Mutating a minibinder against Endodeoxyribonuclease I

The target, Endodeoxyribonuclease I: MAIKPKSTQMFRQKFKRVQISKSVFLKSGLEEVVYNCLNKNKCTFVYEGIKITFTSPEQKKTYTPDFPVSNSNIIIETKGQFNSADRKKMKLIKLQNPKLDIRFIFSNSKSKIGKKSKTTYGKWCEMFGFKYHCVQSTKKEIPDEWLKEIKEIQNGKTRN

The starting 65-residue minibinder: MEEIIEKLSKVLNKKQKKEFDKIMKKGPTLESLLQLFIKVVSEIDDDFPTDDYVELHRLFTKALQ

Backbone model:
């Protein structure tokens, strides 16, 4: 019987790139579960299909979101680790693109931001105004509320 | 904007405070204060965010939306 990766058991194995189609390679098993969940719920998105600019003090840089949700300002980012460089980048992006609705999906949102820090990834998100979700504690890849919201936006019902 | 100015003055190093004083002399705008705060964010140790810093980030993001 072949062992099939599942959201919970993927964190016990080394992550590999996942080919979904001839032209789409995912960077992790967490991305695979989120990718499949969005498609299963008929949410449209373009995996790593847009670039967003921001400045660091010394040069202009670009950011490629994991899952920019089509016809919306919603961006879903998946994170197994969320290090200091990542957090600084996301703060700068949000400051310079405040209308983006950037949401994190963590393997474990209770992980600490630093070895001596009491602040978890989740708490950090609360501090800086990012919505977030934890796969490990909820056993859900994406919150049902987010999926409902996305589907409503993409069906155009909120405008009528 | 008064609250942004107040809190920004509390999180600056010496070099940034000189830039802040120059901005205040020329007449502050949300954009000029934002450009200064971008420098602050780039230089801060994110492992121990302070309350003033966190609230300042919130104030800017709200004001800019």
């Amino acid at each position: 019987m072949a062992i099939k990766p599942k959201s919970t058991q993927m964190f016990r194995q080394k992550f590999k790139r996942v080919q979904i189609s001839k032209s789409v390679f995912l960077k992790s098993g967490l991305e695979e579960v989120v990718y499949n969940c969005l498609n299963k719920n008929k949410c449209t998105f373009v995996y790593e299909g847009i670039k967003i600019t921001f400045t660091s003090p010394e040069q202009k840089k670009t950011y490629t979101p994991d899952f920019p949700v089509s016809n919306s300002n919603i961006i879903i980012e998946t994170k197994g680790q969320f290090n200091s460089a990542d957090r600084k980048k996301m703060k700068l992006i949000k400051l310079q693109n405040p209308k983006l609705d950037i949401r994190f999906i963590f393997s474990n949102s209770k992980s600490k931001i630093g070895k001596k820090s009491k602040t978890t990834y989740g708490k950090w998100c609360e501090m800086f105004g990012f919505k977030y979700h934890c796969v490990q504690s909820t056993k859900k890849e994406i919150p049902d509320e987010w999926l409902k919201e996305i589907k409503e936006i993409q069906n155009g019902k909120t405008r009528n | 904007m008064e609250e942004i100015i107040e809190k920004l003055s509390k999180v600056l190093n010496k070099k940034q405070k000189k830039e802040f004083d120059k901005i205040m002399k020329k007449g502050p705008t949300l954009e000029s204060l934002l450009q200064l705060f971008i420098k602050v964010v780039s230089e801060i140790d994110d492992d121990f965010p302070t309350d003033d810093y966190v609230e300042l980030h919130r104030l800017f993001t709200k004001a800019l939306q």

The site is mostly helical. The target offers nonpolar surface at Leu92, Leu95, Met127 and Phe128, positive charges at Arg87, Lys88, Lys91 and Lys94, and a loop carrying Pro98. The binder meets it with helices 3 and 4 and the loop between them. All structures and effects on binding are computed, and none has been tested experimentally.

Every mutation is in the binder, and each mutant is compared with the parent sequence, the best design so far.

What does p.Leu64Asn do, given that this helix 4 leucine rests on target Pro98?

Prediction: The effect is positive, and the mutation is kept. Asn64 stays against Pro98 and hydrogen-bonds to the backbone of target Leu95. That bond, which a leucine side chain cannot make, may contribute, though it need not be the cause.

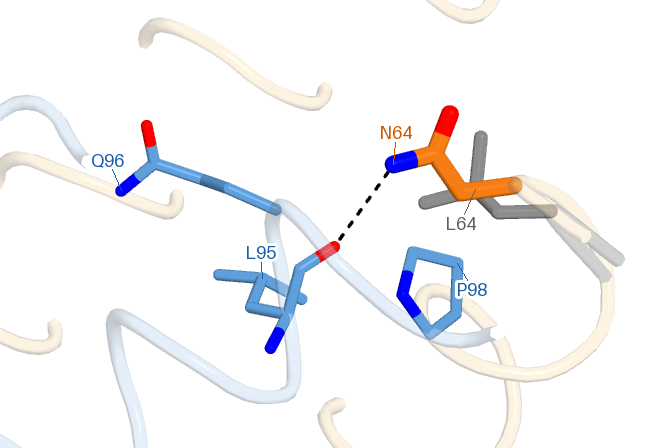
Here p.Leu64Asn is shown with the old side chain gray, the new one orange, and target Leu95, Gln96 and Pro98 blue. Dashes in these pictures mark polar contacts in a single prediction; the text counts only contacts that most of the models share.

Binder His57, in helix 4, hydrogen-bonds to the backbone of target Lys91 and touches Lys91, Lys94 and Phe128. How does p.His57Phe fare?

Prediction: This better predicted binder becomes the parent sequence. Phe57 keeps those neighbors and adds target Leu95, although binder positions 57 and 64 both lose their hydrogen bonds. A nonpolar ring probably suits this patch, where the lysines also offer hydrocarbon stems.

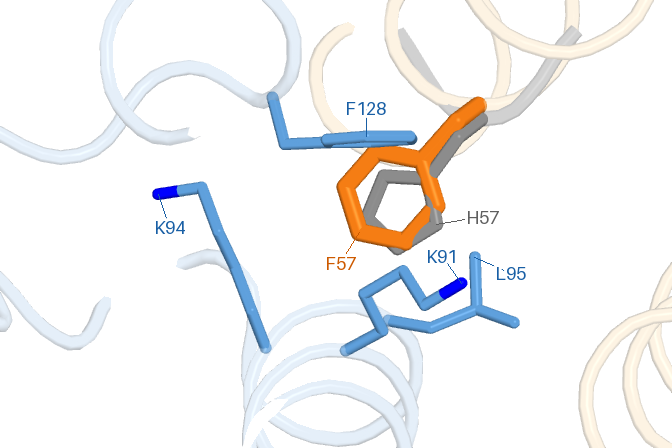
The p.His57Phe mutation sits among target Lys91, Lys94, Leu95 and Phe128.

What follows from p.Asn64Phe, where the asparagine lies against target Pro98?

Prediction: The effect is neutral, and Asn64 stays. Phe64 only grazes target Pro98 and Lys99, so the ring apparently finds little to cover.

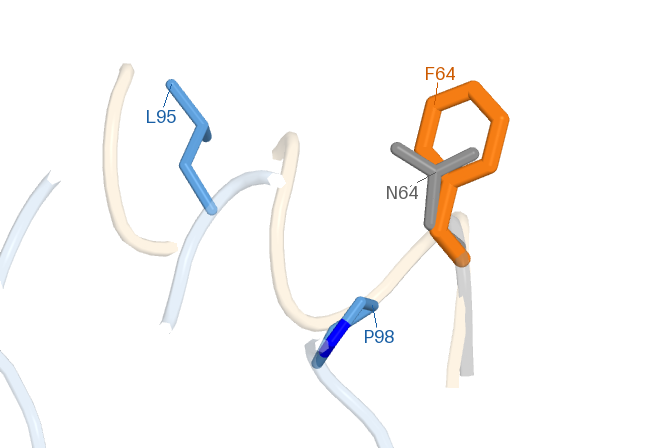
Target Leu95 and Pro98 are drawn beside p.Asn64Phe.

Binder loop residue Phe48 touches target Lys116 and Ser117, while Asn64 touches target Pro98. What happens with p.Phe48Asn and p.Asn64His together?

Prediction: Little changes, and the parent sequence stands. Asn48 just brushes the same partners, and His64 still meets Pro98. Unless the mutations offset each other, the ring at 48 seems to contribute little.

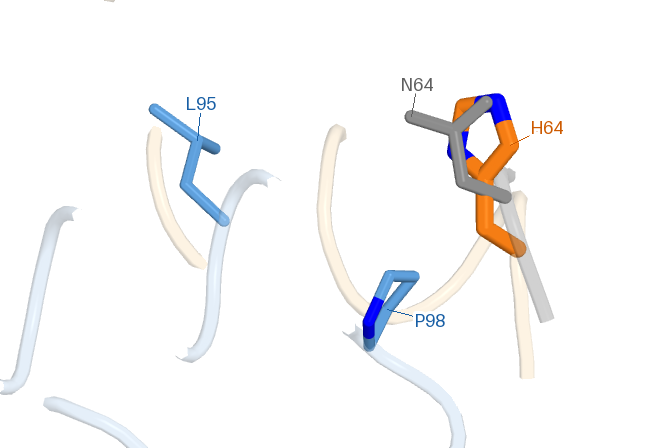
The p.Asn64His mutation appears with target Leu95 and Pro98.

In helix 3, binder Leu34 leans on target Leu95. What is the effect of p.Leu34Val?

Prediction: Modeled binding is about the same, so Leu34 remains. Val34 has no lasting target contact, and binder Phe57 loses Leu95, suggesting that neither contact is essential here.

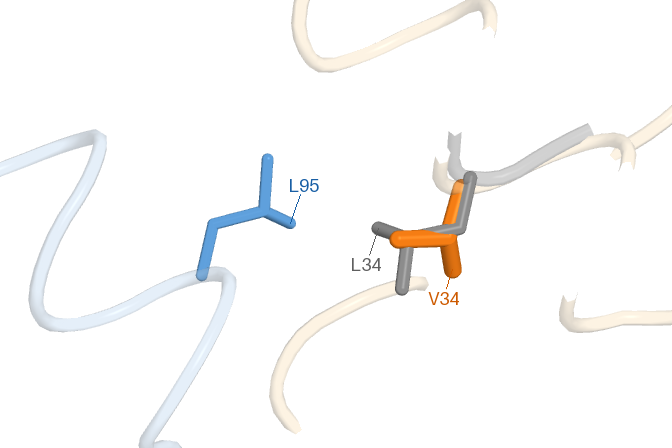
Target Leu95 is drawn with p.Leu34Val.

Binder Leu34 touches target Leu95, and Ser42, also in helix 3, touches target Pro57 and makes a backbone hydrogen bond to target Lys88. How do p.Leu34Phe and p.Ser42Thr fare together?

Prediction: The predicted effect is positive, and both carry forward. Phe34 reaches target Gln96 as well as Leu95, Thr42 keeps serine's contacts, and binder Ile38 gains target Leu92 and Leu95. Broader packing along helix 3 is a plausible cause, but neither mutation can be credited alone.

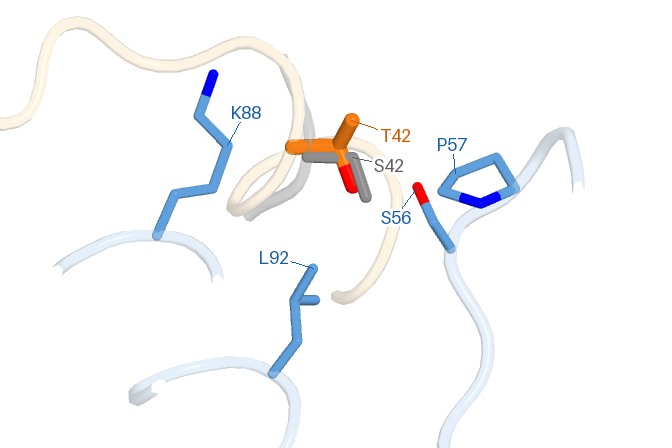
The p.Ser42Thr mutation appears with target Ser56, Pro57, Lys88 and Leu92.

Along helix 3, binder Phe34 touches target Leu95 and Gln96; Ile38 touches those plus target Pro57 and Leu92; and Val41 touches target Lys91, Leu92 and Leu95. What comes of p.Phe34Trp, p.Ile38Val and p.Val41Ser?

Prediction: The mutant is a far poorer predicted binder and is dropped. Trp34 adds a hydrogen bond to the Leu95 backbone, but Val38 loses Pro57 and Leu92, and Ser41 hardly reaches the target. Thinner nonpolar cover over the leucines may be responsible, though the mutations are not separated.

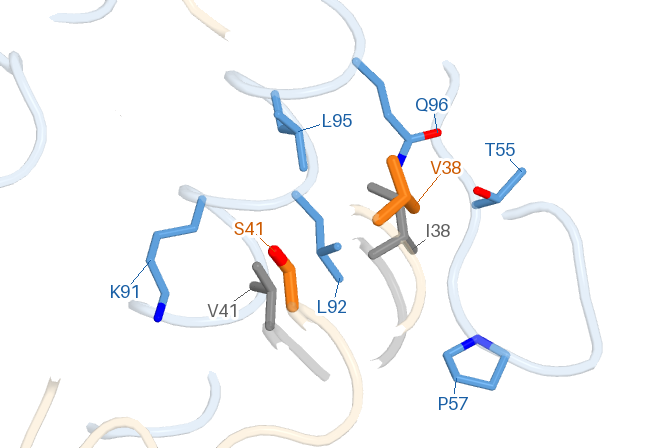
Target Lys91, Leu92, Leu95 and Gln96 surround p.Ile38Val and p.Val41Ser.

Binder loop residue Asp46 forms salt bridges with target Arg87 and Lys91 and a hydrogen bond to Trp124. Binder Phe34 meets target Leu95 and Gln96, and Phe60, in helix 4, grazes Leu95. What do p.Phe34Pro, p.Asp46Glu and p.Phe60Asp do?

Prediction: The effect is strongly negative, and none is kept. The binder cannot be placed reliably, so new contacts are unknown. Proline may disrupt helix 3, glutamate may overshoot the salt bridges, and a charge at 60 may suit its surroundings poorly.

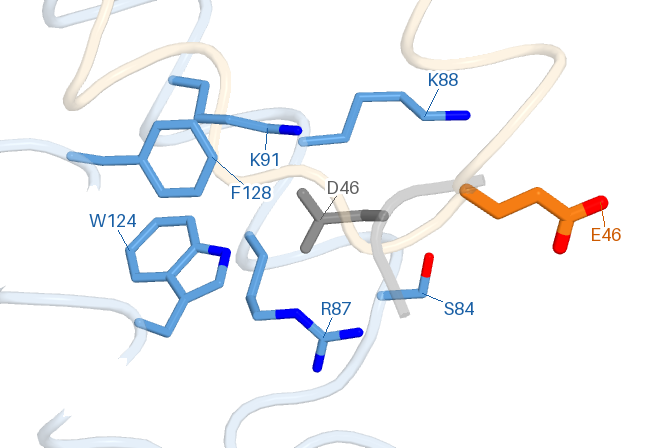
Overlaid on the parent's pose, p.Asp46Glu appears with target Arg87, Lys91 and Trp124.

Binder Thr42 meets target Pro57 and Lys88, while Asp46 engages target Arg87, Lys91 and Trp124. What about p.Thr42Lys with p.Asp46Pro?

Prediction: This much poorer predicted binder is set aside. Again no trustworthy arrangement emerges. Removing an acid and adding a base beside a positive patch is probably unfavorable, and proline may also reshape the loop.

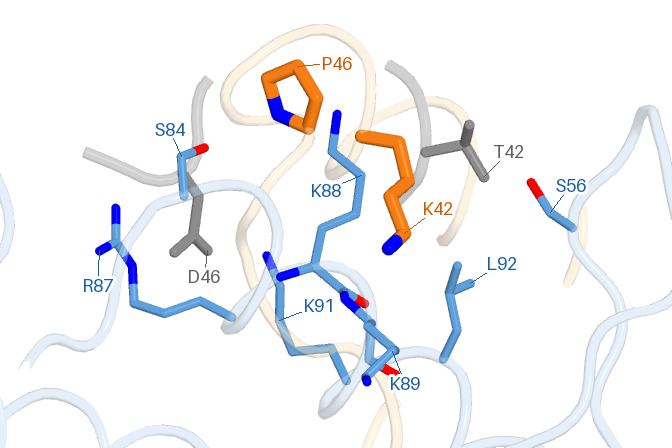
Overlaid on the parent's pose, p.Asp46Pro and p.Thr42Lys appear with target Arg87, Lys88 and Lys91.

Binder Phe34 covers target Leu95 and Gln96, and Asn64 now only skims target Leu95 and Pro98. How do p.Phe34Met and p.Asn64Val perform?

Prediction: The effect is negative, so the parent sequence stays. Val64 settles on Pro98, but Met34 misses Gln96 and binder Ile38 loses Leu95. Reduced helix 3 packing could explain this, although valine may share the blame.

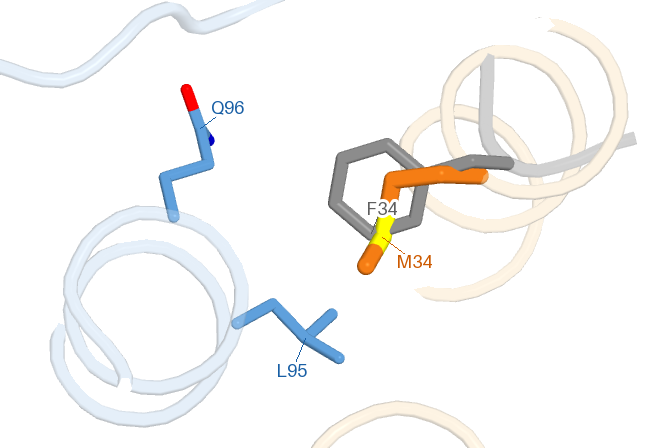
Target Leu95 and Gln96 are drawn beside p.Phe34Met.

Binder Gln16, in helix 2, has no stable target contact; loop residue Pro49 rests on target Met127 and Phe128; and Thr61, in helix 4, brushes target Lys94, Leu95 and Pro98. What results from p.Gln16Asn, p.Pro49Ile and p.Thr61Val?

Prediction: A better predicted binder results, and all three enter the parent sequence. Asn16 remains off the interface, Ile49 keeps only Phe128, and Val61 sits against Lys94 and Leu95. Binder Asp47 loses its salt bridge to target Arg87 and its backbone hydrogen bond to Ser117. Valine's nonpolar packing may outweigh these losses, but its share is not isolated.

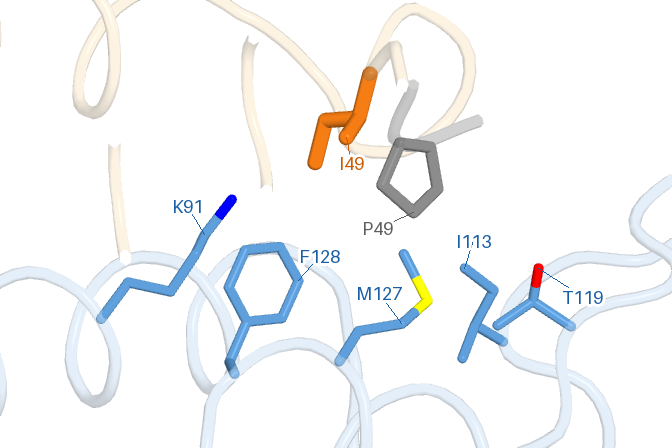
The p.Pro49Ile mutation appears with target Ile113, Met127 and Phe128.

In helix 4, binder Val54 nestles against target Met127 and Phe128. What does p.Val54Phe do?

Prediction: The predicted effect is large and negative, so Val54 stays. Phe54 keeps Met127 but loses Phe128, and binder Arg58 loses its hydrogen bond to the Met127 backbone. The ring is probably too bulky for this space.

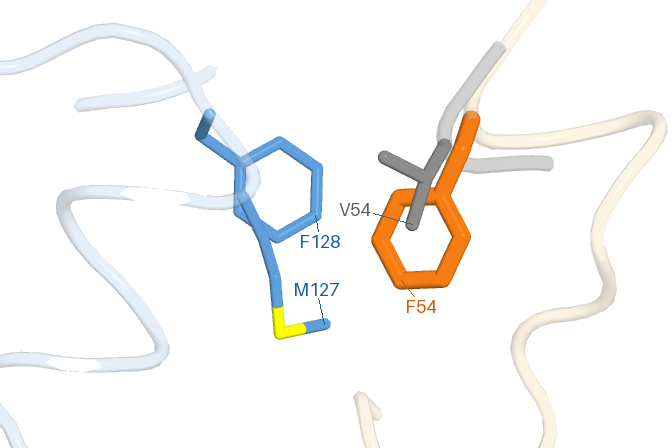
Target Met127 and Phe128 are drawn with p.Val54Phe.

Binder Phe57 contacts target Lys91, Lys94, Leu95 and Phe128. How does p.Phe57Leu compare?

Prediction: Leucine gives a far poorer predicted binder and is not adopted. Only the Lys94 contact disappears, but the size of the drop suggests that a broad, flat ring fills this spot better than a branched chain.

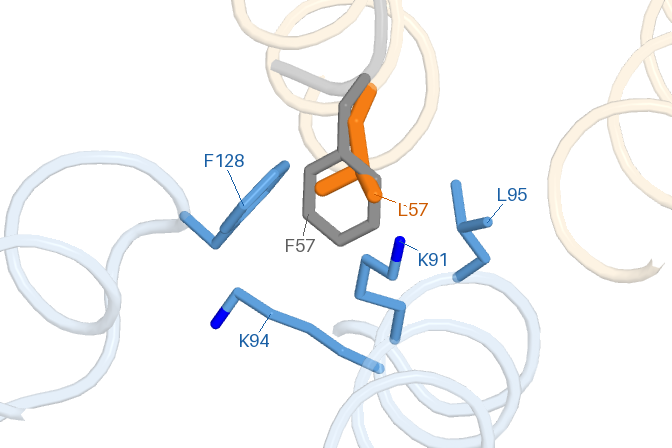
Target Lys91, Lys94, Leu95 and Phe128 surround p.Phe57Leu.

What is the effect of p.Phe60Trp, where the phenylalanine lightly touches target Leu95?

Prediction: It is negative, and Phe60 remains. Trp60 is equally marginal, while binder Arg58 and Asn64 gain contacts with target Glu126 and Pro98, respectively. The contacts do not explain the decline.

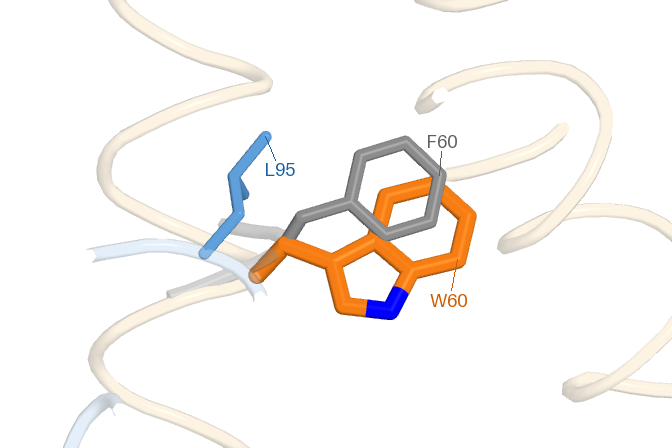
The p.Phe60Trp mutation appears beside target Leu95.

Binder Tyr53, in helix 4, hydrogen-bonds to target Lys91 and leans on Phe128; binder Phe57 touches both, plus target Lys94 and Leu95. What follows from p.Tyr53Trp with p.Phe57Tyr?

Prediction: The pair makes a poorer predicted binder and is discarded. Trp53 keeps Phe128 but loses the hydrogen bond. Tyr57 bonds to the Lys91 backbone but loses Lys94, and binder Ile38 and Val61 also shed contacts. New hydrogen bonds apparently fail to repay these losses, whichever mutation is responsible.

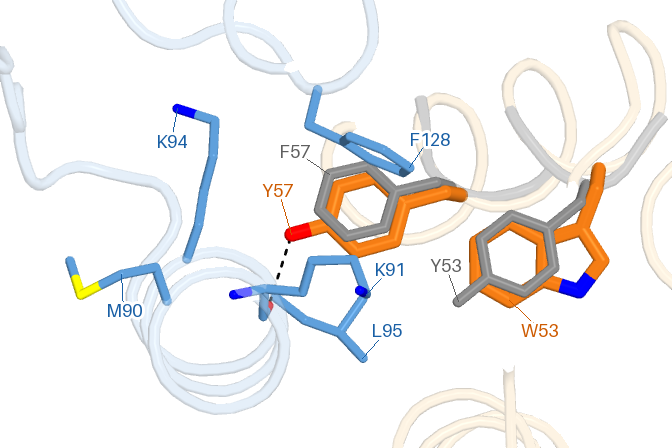
Target Lys91, Lys94, Leu95 and Phe128 are drawn with p.Phe57Tyr and p.Tyr53Trp.

Binder loop residue Asp45 skims target Ser84 and Lys88, while Val61 rests on target Lys94 and Leu95. How do p.Asp45Leu and p.Val61Phe fare?

Prediction: Their effect is strongly negative, and neither is kept. Leu45 finds no consistent partner, Phe61 trades Leu95 for target Pro98, and binder Asp46 loses its hydrogen bond to target Trp124. Crowding at 61, lost negative charge, or both may be the cause.

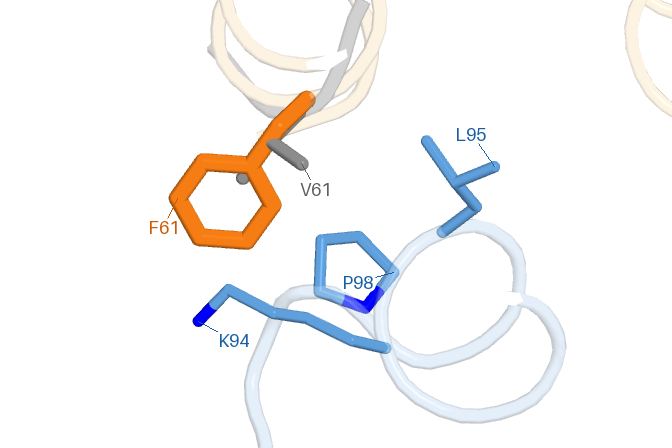
The p.Val61Phe mutation appears with target Lys94, Leu95 and Pro98.

The best design overall carries p.Gln16Asn, p.Leu34Phe, p.Ser42Thr, p.Pro49Ile, p.His57Phe, p.Thr61Val and p.Leu64Asn. It is a far better predicted binder than the start, with a confidently modeled interface.

Its sequence: MEEIIEKLSKVLNKKNKKEFDKIMKKGPTLESLFQLFIKVVTEIDDDFITDDYVELFRLFVKANQ

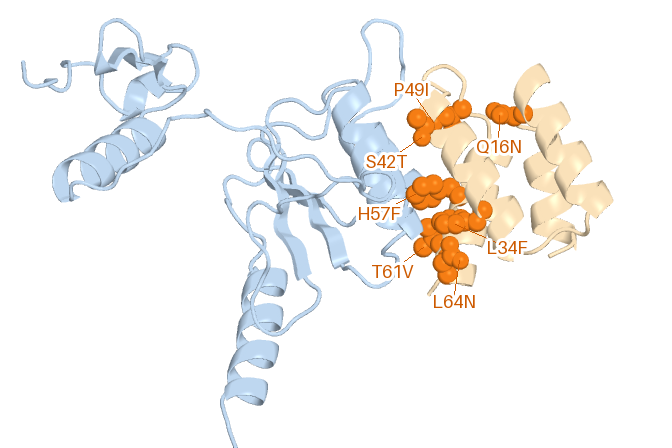
The whole final complex shows the target pale blue and the binder pale orange, with side chains that differ from the start as orange spheres.

Against this target, the predictions favor nonpolar cover around Leu92 and Leu95, supplied by binder Phe34, Phe37, Ile38 and Val41. On helix 4 they favor phenylalanine at 57 and compact valine at 54, both supported by single mutations, and, less certainly, valine at 61. Binder Asp46 provides an acid for target Arg87 and Lys91, and binder Tyr53 hydrogen-bonds to Lys91, though neither is changed alone. At 64, asparagine is favored over leucine, but phenylalanine does about as well.

The predictions disfavor larger rings at binder positions 54 and 60, and leucine at 57. Combined mutants also caution against bulk at 61, smaller side chains at 38 and 41, proline at 34 or 46, and removing acids or adding lysine near the target's positive charges.